# Antibody variants against a Metallibacterium DUF4426 protein

The target was a DUF4426 domain-containing protein from Metallibacterium: MRACVRSTLVALLLPFLPLTTLHAADAVKAQGYAIYYSAVATDTIPAQVAARHGLRRAADEGVVNISVMRGPDAARGTPVAATVRGAAYTLLGKRIALSFRAVDDAGMVYYLAALHIPRPDTLRFVLTVTPAGAAPIAVDFSRDFP

The starting antibody Fv, numbered sequentially along its heavy (H:) and light (L:) chains, was: VH: QVQLQESGPGLVKPSETLSLTCTVSGFSGYHYYDHWVRQAPGKGLEWLGVIDDKGISEYNTPFTSRLTISVDTSKNQFSLKLSSVTAADTAVYYCARFVIGDSAHWGQGTLVTVSS VL: EIVLTQSPDFQSVTPKEKVTITCRASQSVDDLLHWYQQKPDQSPKLLIKHASELESGIPSRFSGSGSGTDFTLTINSLEAEDAATYYCQQIDSNPITFGQGTKLEIK

Every structure and every effect on binding described here was computed rather than measured.

## Round 1: H:V50I

H:V50, in CDR-H2, rested against L91 in a loop of the target. Once H:V50I was introduced, the antibody was predicted to be a weaker binder than the starting design, which remained the working design. The variant could not be placed reliably on the target, suggesting little room for even one more carbon.

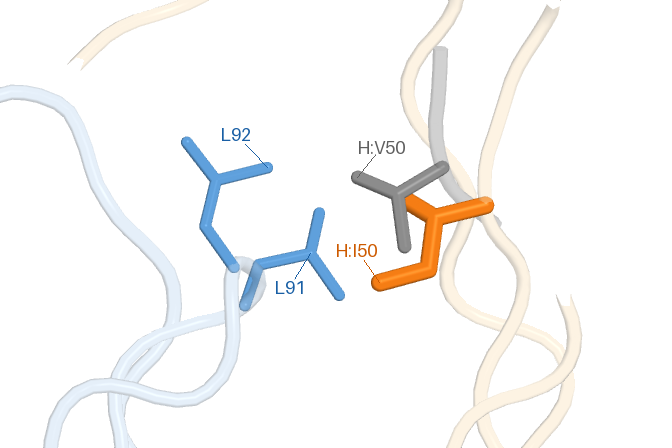
H:V50I is shown with target L91 and L92, with the old side chain in gray, the new one in orange and target residues in blue. Only one of the repeated predictions is pictured each time, with dashes for its possible hydrogen bonds; the text follows the consensus of the predictions, so the two can differ.

## Round 2: H:S57E

H:S57, also in CDR-H2, only grazed target L91. For H:S57E, binding was expected to hold, and the serine stayed. The glutamate made the same marginal contact, so its charge probably lay too far out to matter.

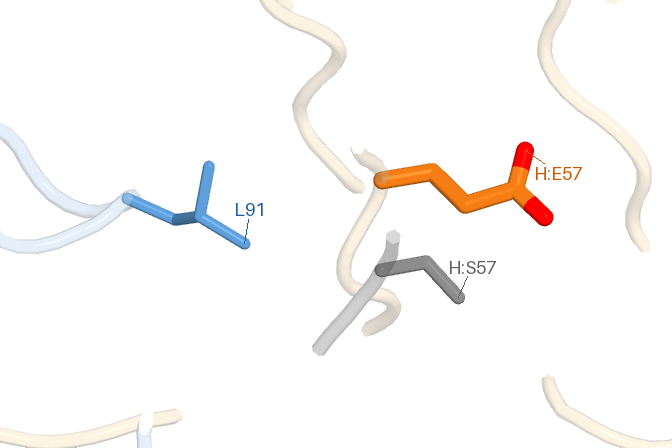
H:S57E is shown beside target L91.

## Round 3: H:D52Y

H:D52 in CDR-H2 lay against target L91. H:D52Y came out as a large predicted regression from the working design. No dependable binding arrangement emerged, and the likeliest explanation was that an aromatic ring could not fit where the short aspartate had sat.

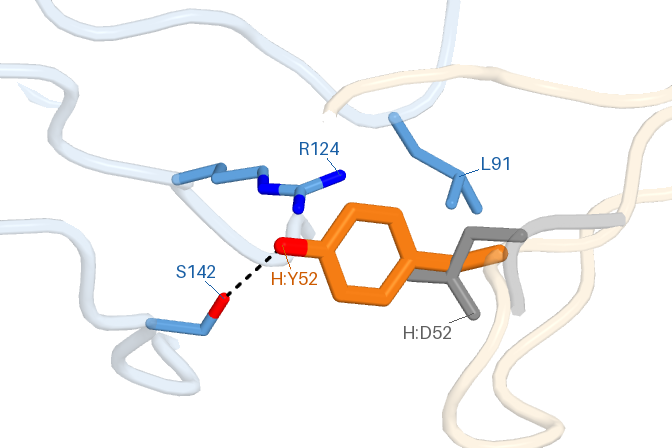
H:D52Y is shown with target L91, R124 and S142.

## Round 4: H:K54R

H:K54 in CDR-H2 held a positive charge near another, that of target R124. Under H:K54R, the modelled interface became neither stronger nor weaker, and the lysine was kept. The arginine leaned on R124 and hydrogen-bonded to target S142, while H:Y33 picked up target G93. The like charges remained close, which may have limited the value of these contacts.

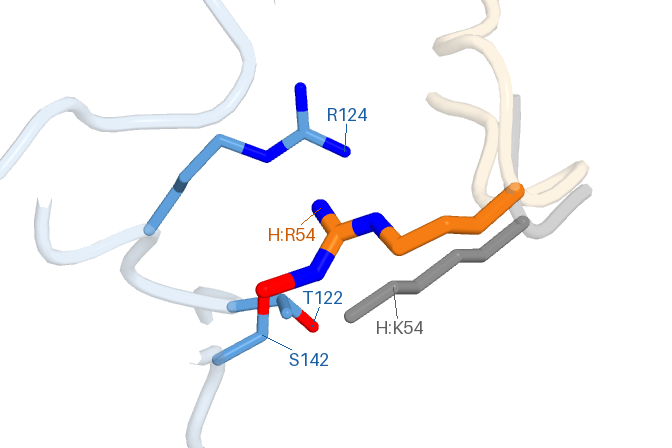
H:K54R is shown with target T122, R124 and S142.

## Round 5: H:V50F

This mutation put a ring in place of the CDR-H2 valine that touched target L91. With H:V50F in place, the antibody became a much weaker binder in the prediction. It had no trustworthy placement on the target. Phenylalanine cost more than isoleucine had, as one would expect in a tight space.

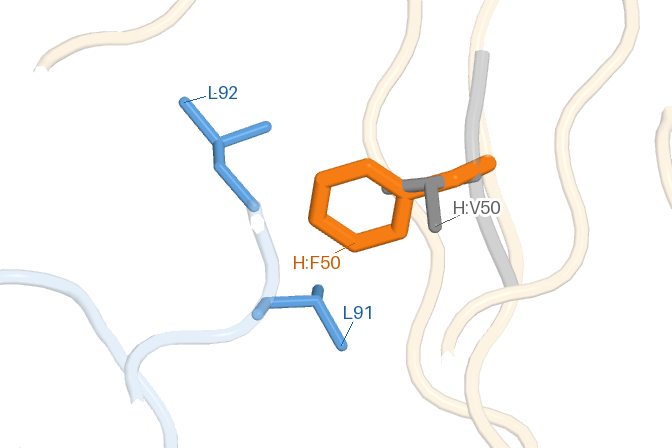
H:V50F is laid onto the earlier design's pose, with target L91 and L92.

## Round 6: L:I96L

L:I96 in CDR-L3 sat against target L92, the second leucine of the loop. For L:I96L, the model expected binding to fall. The complex was too uncertain for its contacts to be read. Since leucine matches isoleucine in size and hydrophobicity, the position of the branch probably mattered.

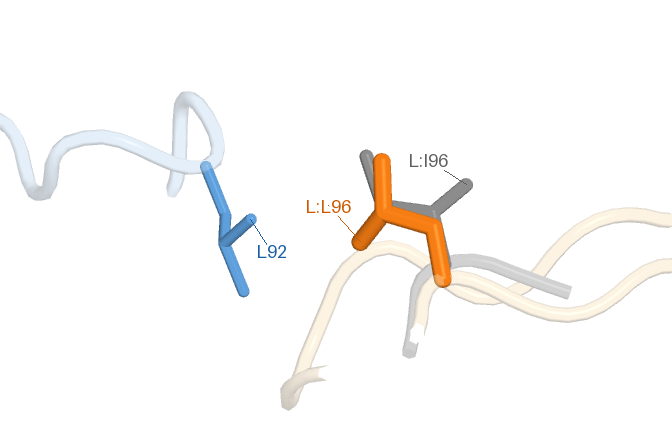
L:I96L is shown beside target L92.

## Round 7: H:Y33W

H:Y33 in CDR-H1 hydrogen-bonded to the backbone of target T90 and pressed against L91. H:Y33W gave essentially no predicted change from the working design and was not carried forward. Tryptophan contacted target Y89 and L91 but lacked the hydrogen bond, and H:D52 lost its packing against L91. The gains and losses may have cancelled.

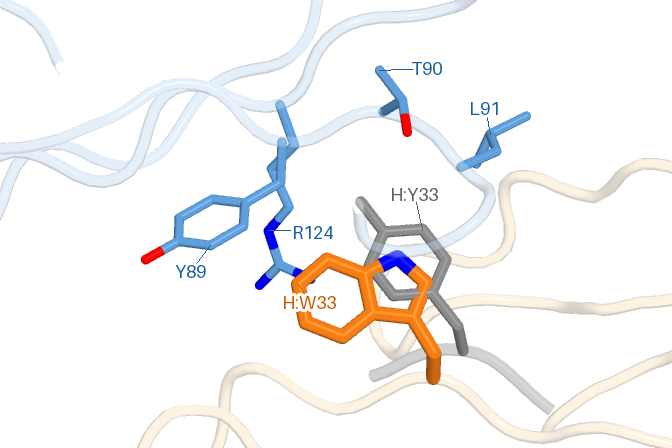
H:Y33W is shown with target Y89, T90, L91 and R124.

## Round 8: H:H31F

H:H31 in CDR-H1 lay across the target strand residues R124, V126 and D140, with a hydrogen bond to D140. Under H:H31F, the computed interface became stronger, and this variant became the working design.

Phenylalanine gave up the hydrogen bond, kept the packing and reached target F141. Elsewhere, H:Y33 gained a hydrogen bond to the target Y89 backbone and contact with G93, L:H50 met target R95, and H:I56 eased off target L91. A more hydrophobic ring probably suited this stretch of sheet, although those other adjustments may have contributed.

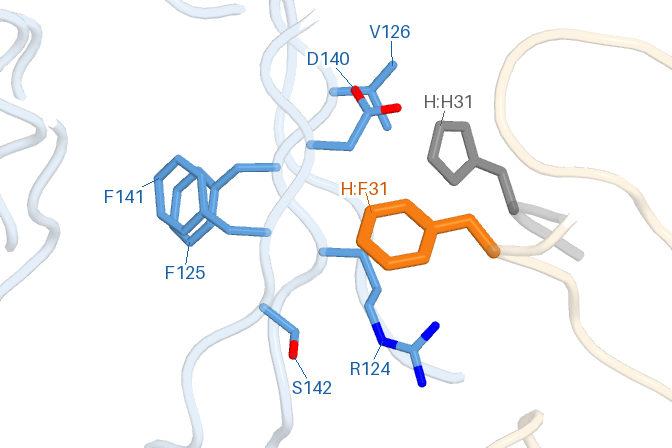
H:H31F is shown with target R124, F125, V126, D140, F141 and S142.

## Round 9: L:I96V

This mutation shortened the CDR-L3 isoleucine that met target L92. For L:I96V, binding was expected to fall below that of the working design. Valine scarcely reached L92. Taken with the leucine result, this suggested that the site needed both the length and the branching of isoleucine.

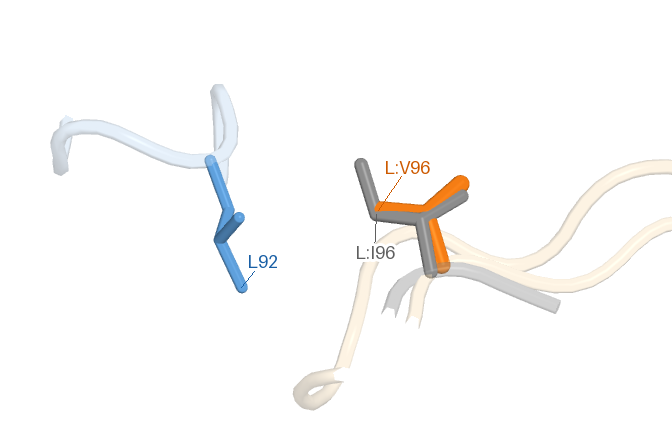
L:I96V is shown beside target L92.

## Round 10: L:I91T

L:I91 in CDR-L3 covered target G93. L:I91T registered as a predicted regression from the working design. Threonine lost that contact and only brushed target L92. Glycine leaves its backbone open to close packing, which the smaller, more polar residue presumably could not supply.

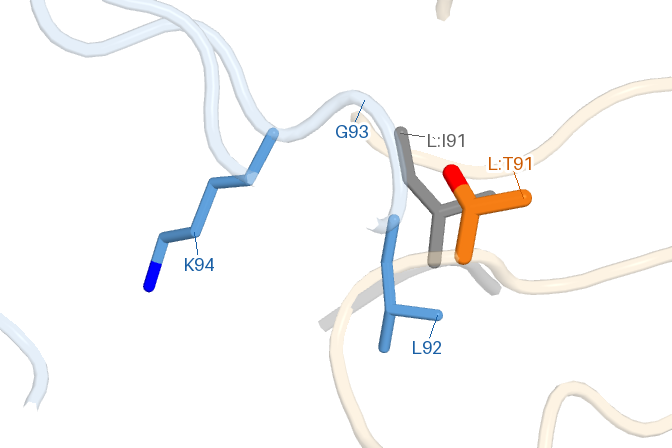
L:I91T is shown with target L92, G93 and K94.

## Round 11: H:I56N

In the working design, H:I56 in CDR-H2 made only glancing contact with target L91 and T122. Once H:I56N was introduced, the antibody was predicted to bind more tightly, and the mutation joined H:H31F in the working design. Asparagine settled against L91 and hydrogen-bonded to T122. Its amide apparently gave the threonine a polar partner that isoleucine could not offer.

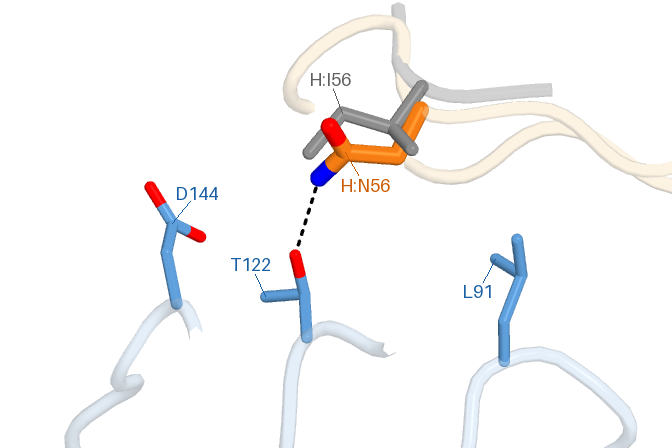
H:I56N is shown with target L91, T122 and D144.

## Round 12: H:G101L

H:G101 in CDR-H3 lay just within reach of target Y89. For H:G101L, the model expected binding to drop. The leucine made a new contact with target V126, so the contacts did not explain the loss. The loop may have depended on glycine's backbone freedom.

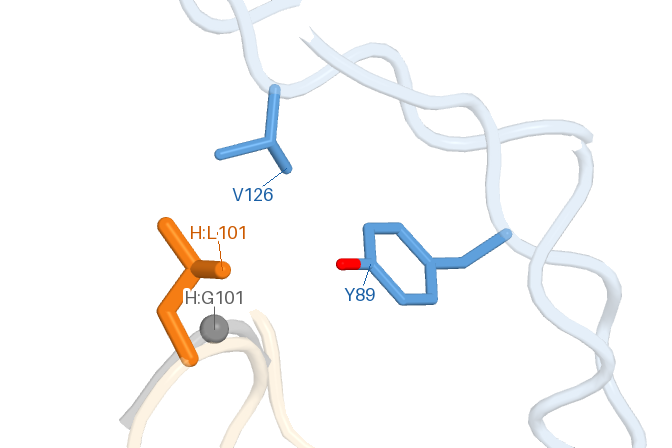
H:G101L is shown with target Y89 and V126.

## Round 13: L:D31L

L:D31 in CDR-L1 lightly touched target R95. L:D31L was a predicted step back from the working design. Leucine found no stable contact, and the antibody shifted on the target. H:F31 traded target D140 and F141 for Y89, H:Y33 lost its hydrogen bond to the Y89 backbone, H:N56 packed against T122, and H:K54 approached the like charge of R124. The aspartate's attraction to R95 may have helped to orient the Fv.

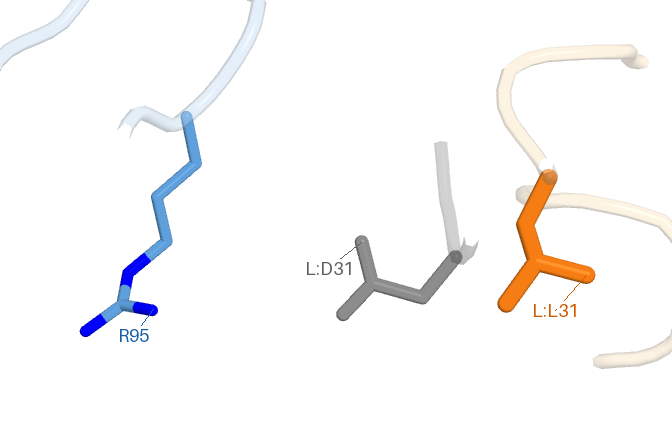
L:D31L is shown with target R95.

## Round 14: L:N94V

L:N94 in CDR-L3 had only a faint contact with target L92. Under L:N94V, the modelled interface became far weaker. No convincing complex was obtained. So small a contact did not account for this, and the asparagine may instead have supported the shape of CDR-L3.

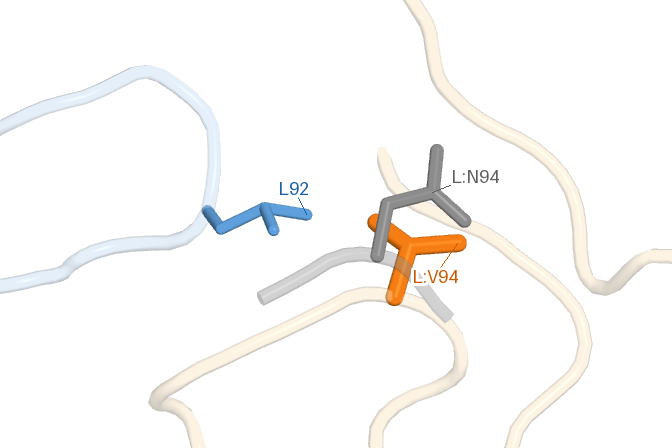
L:N94V is shown beside target L92.

## Round 15: L:L32S

L:L32 in CDR-L1 lay against target K94. Once L:L32S was introduced, the antibody became a much tighter binder in the prediction, and the mutation entered the working design. Serine itself hardly touched K94, but nearby L:D30 gained a salt bridge to it. Removing the bulky leucine probably let the two charges meet in more polar surroundings.

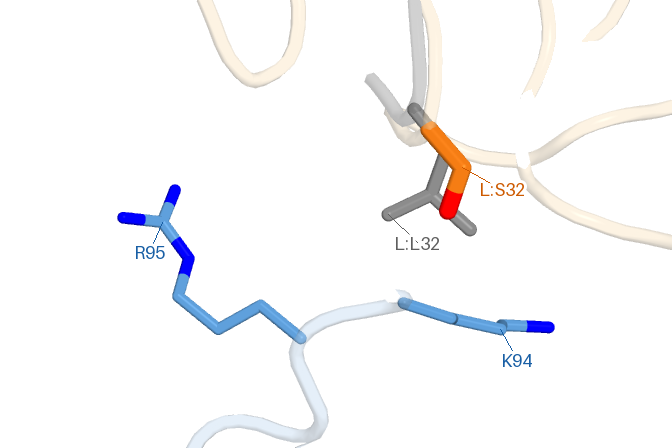
L:L32S is shown with target K94 and R95.

## Round 16: H:S57T

This mutation added a methyl group to the CDR-H2 serine that skimmed target L91. For H:S57T, predicted binding held, and the working design was left as it was. Threonine stayed as peripheral as serine and glutamate had been, consistent with a tolerant position at the rim.

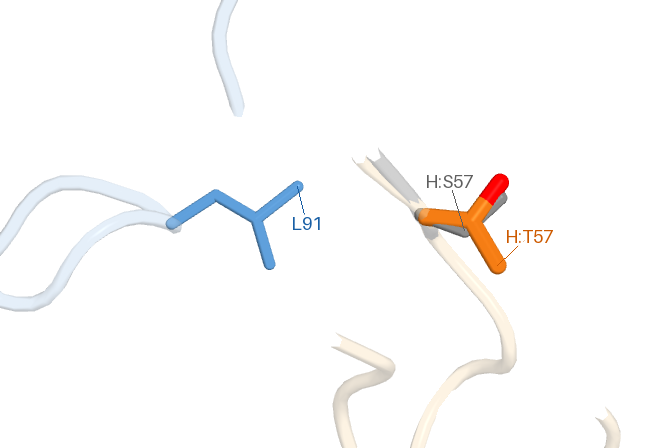
H:S57T is shown beside target L91.

## Round 17: H:I100E

H:I100 in CDR-H3 rested on target Y89 and R124. H:I100E was computed to be a regression from the working design. Glutamate kept both contacts and added target V126, but formed no salt bridge with R124. H:Y33 lost its packing against Y89 and its hydrogen bonds to the target backbone at Y89 and T90. A charge in this largely nonpolar patch probably unsettled the tyrosine.

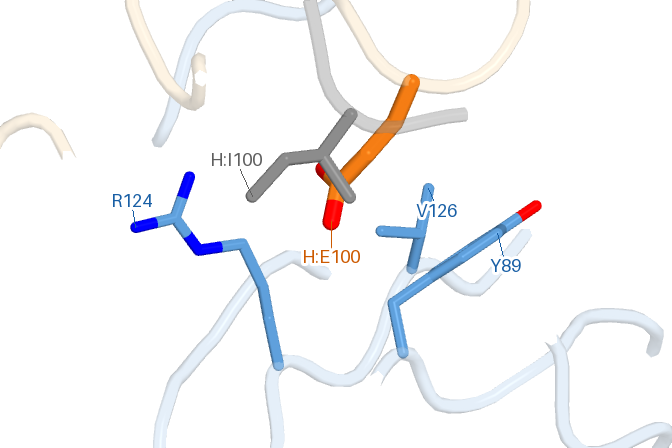
H:I100E is shown with target Y89, R124 and V126.

## The design with H:H31F, H:I56N and L:L32S

The best design of the series carried these three mutations and ranked far above the starting design in predicted binding, with a confidently modelled interface.

Its sequence was: VH: QVQLQESGPGLVKPSETLSLTCTVSGFSGYFYYDHWVRQAPGKGLEWLGVIDDKGNSEYNTPFTSRLTISVDTSKNQFSLKLSSVTAADTAVYYCARFVIGDSAHWGQGTLVTVSS VL: EIVLTQSPDFQSVTPKEKVTITCRASQSVDDSLHWYQQKPDQSPKLLIKHASELESGIPSRFSGSGSGTDFTLTINSLEAEDAATYYCQQIDSNPITFGQGTKLEIK

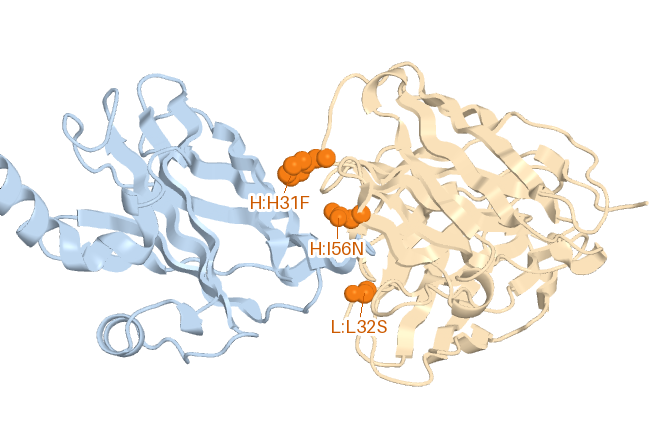
The whole final complex is shown with the target in pale blue, the antibody in pale orange and the side chains that differ from the start as orange spheres.

## What the predictions favored against this target

The modelled interface centered on the target's loop leucines. L91 was surrounded by H:Y33, H:V50, H:D52, H:N56 and H:E58, and L92 by the framework residue H:W47 and L:I96. Here the predictions favored an exact fit: compact side chains at H:50 and H:52, and isoleucine at both L:96 and L:91, the latter covering target G93 and K94. At H:56 they preferred an amide able to hydrogen-bond to target T122.

Over the target's strands, they favored hydrophobic side chains, with phenylalanine at H:31 across R124, V126, D140 and F141, and isoleucine at H:100 against Y89 and R124. Tyrosine at H:33 bonded to the target backbone, although tryptophan did about as well.

The target's basic residues were met by acids: R124 by H:D52 and H:D53, K94 by L:D30 and L:D92, and R95 by L:D31 and L:E53. The largest predicted gain came from a small polar residue at L:32, which appeared to make room for one of these pairs.

The predictions argued against added bulk at H:50, H:52 or H:101, reshaping L:I91 or L:I96, and a negative charge at H:100. They also disfavored hydrophobic replacements for L:D31 and L:N94, even though both had made little contact when they were mutated. H:57, equally marginal, accepted both substitutions tried, so sparse contact alone was a poor guide to which positions could be changed.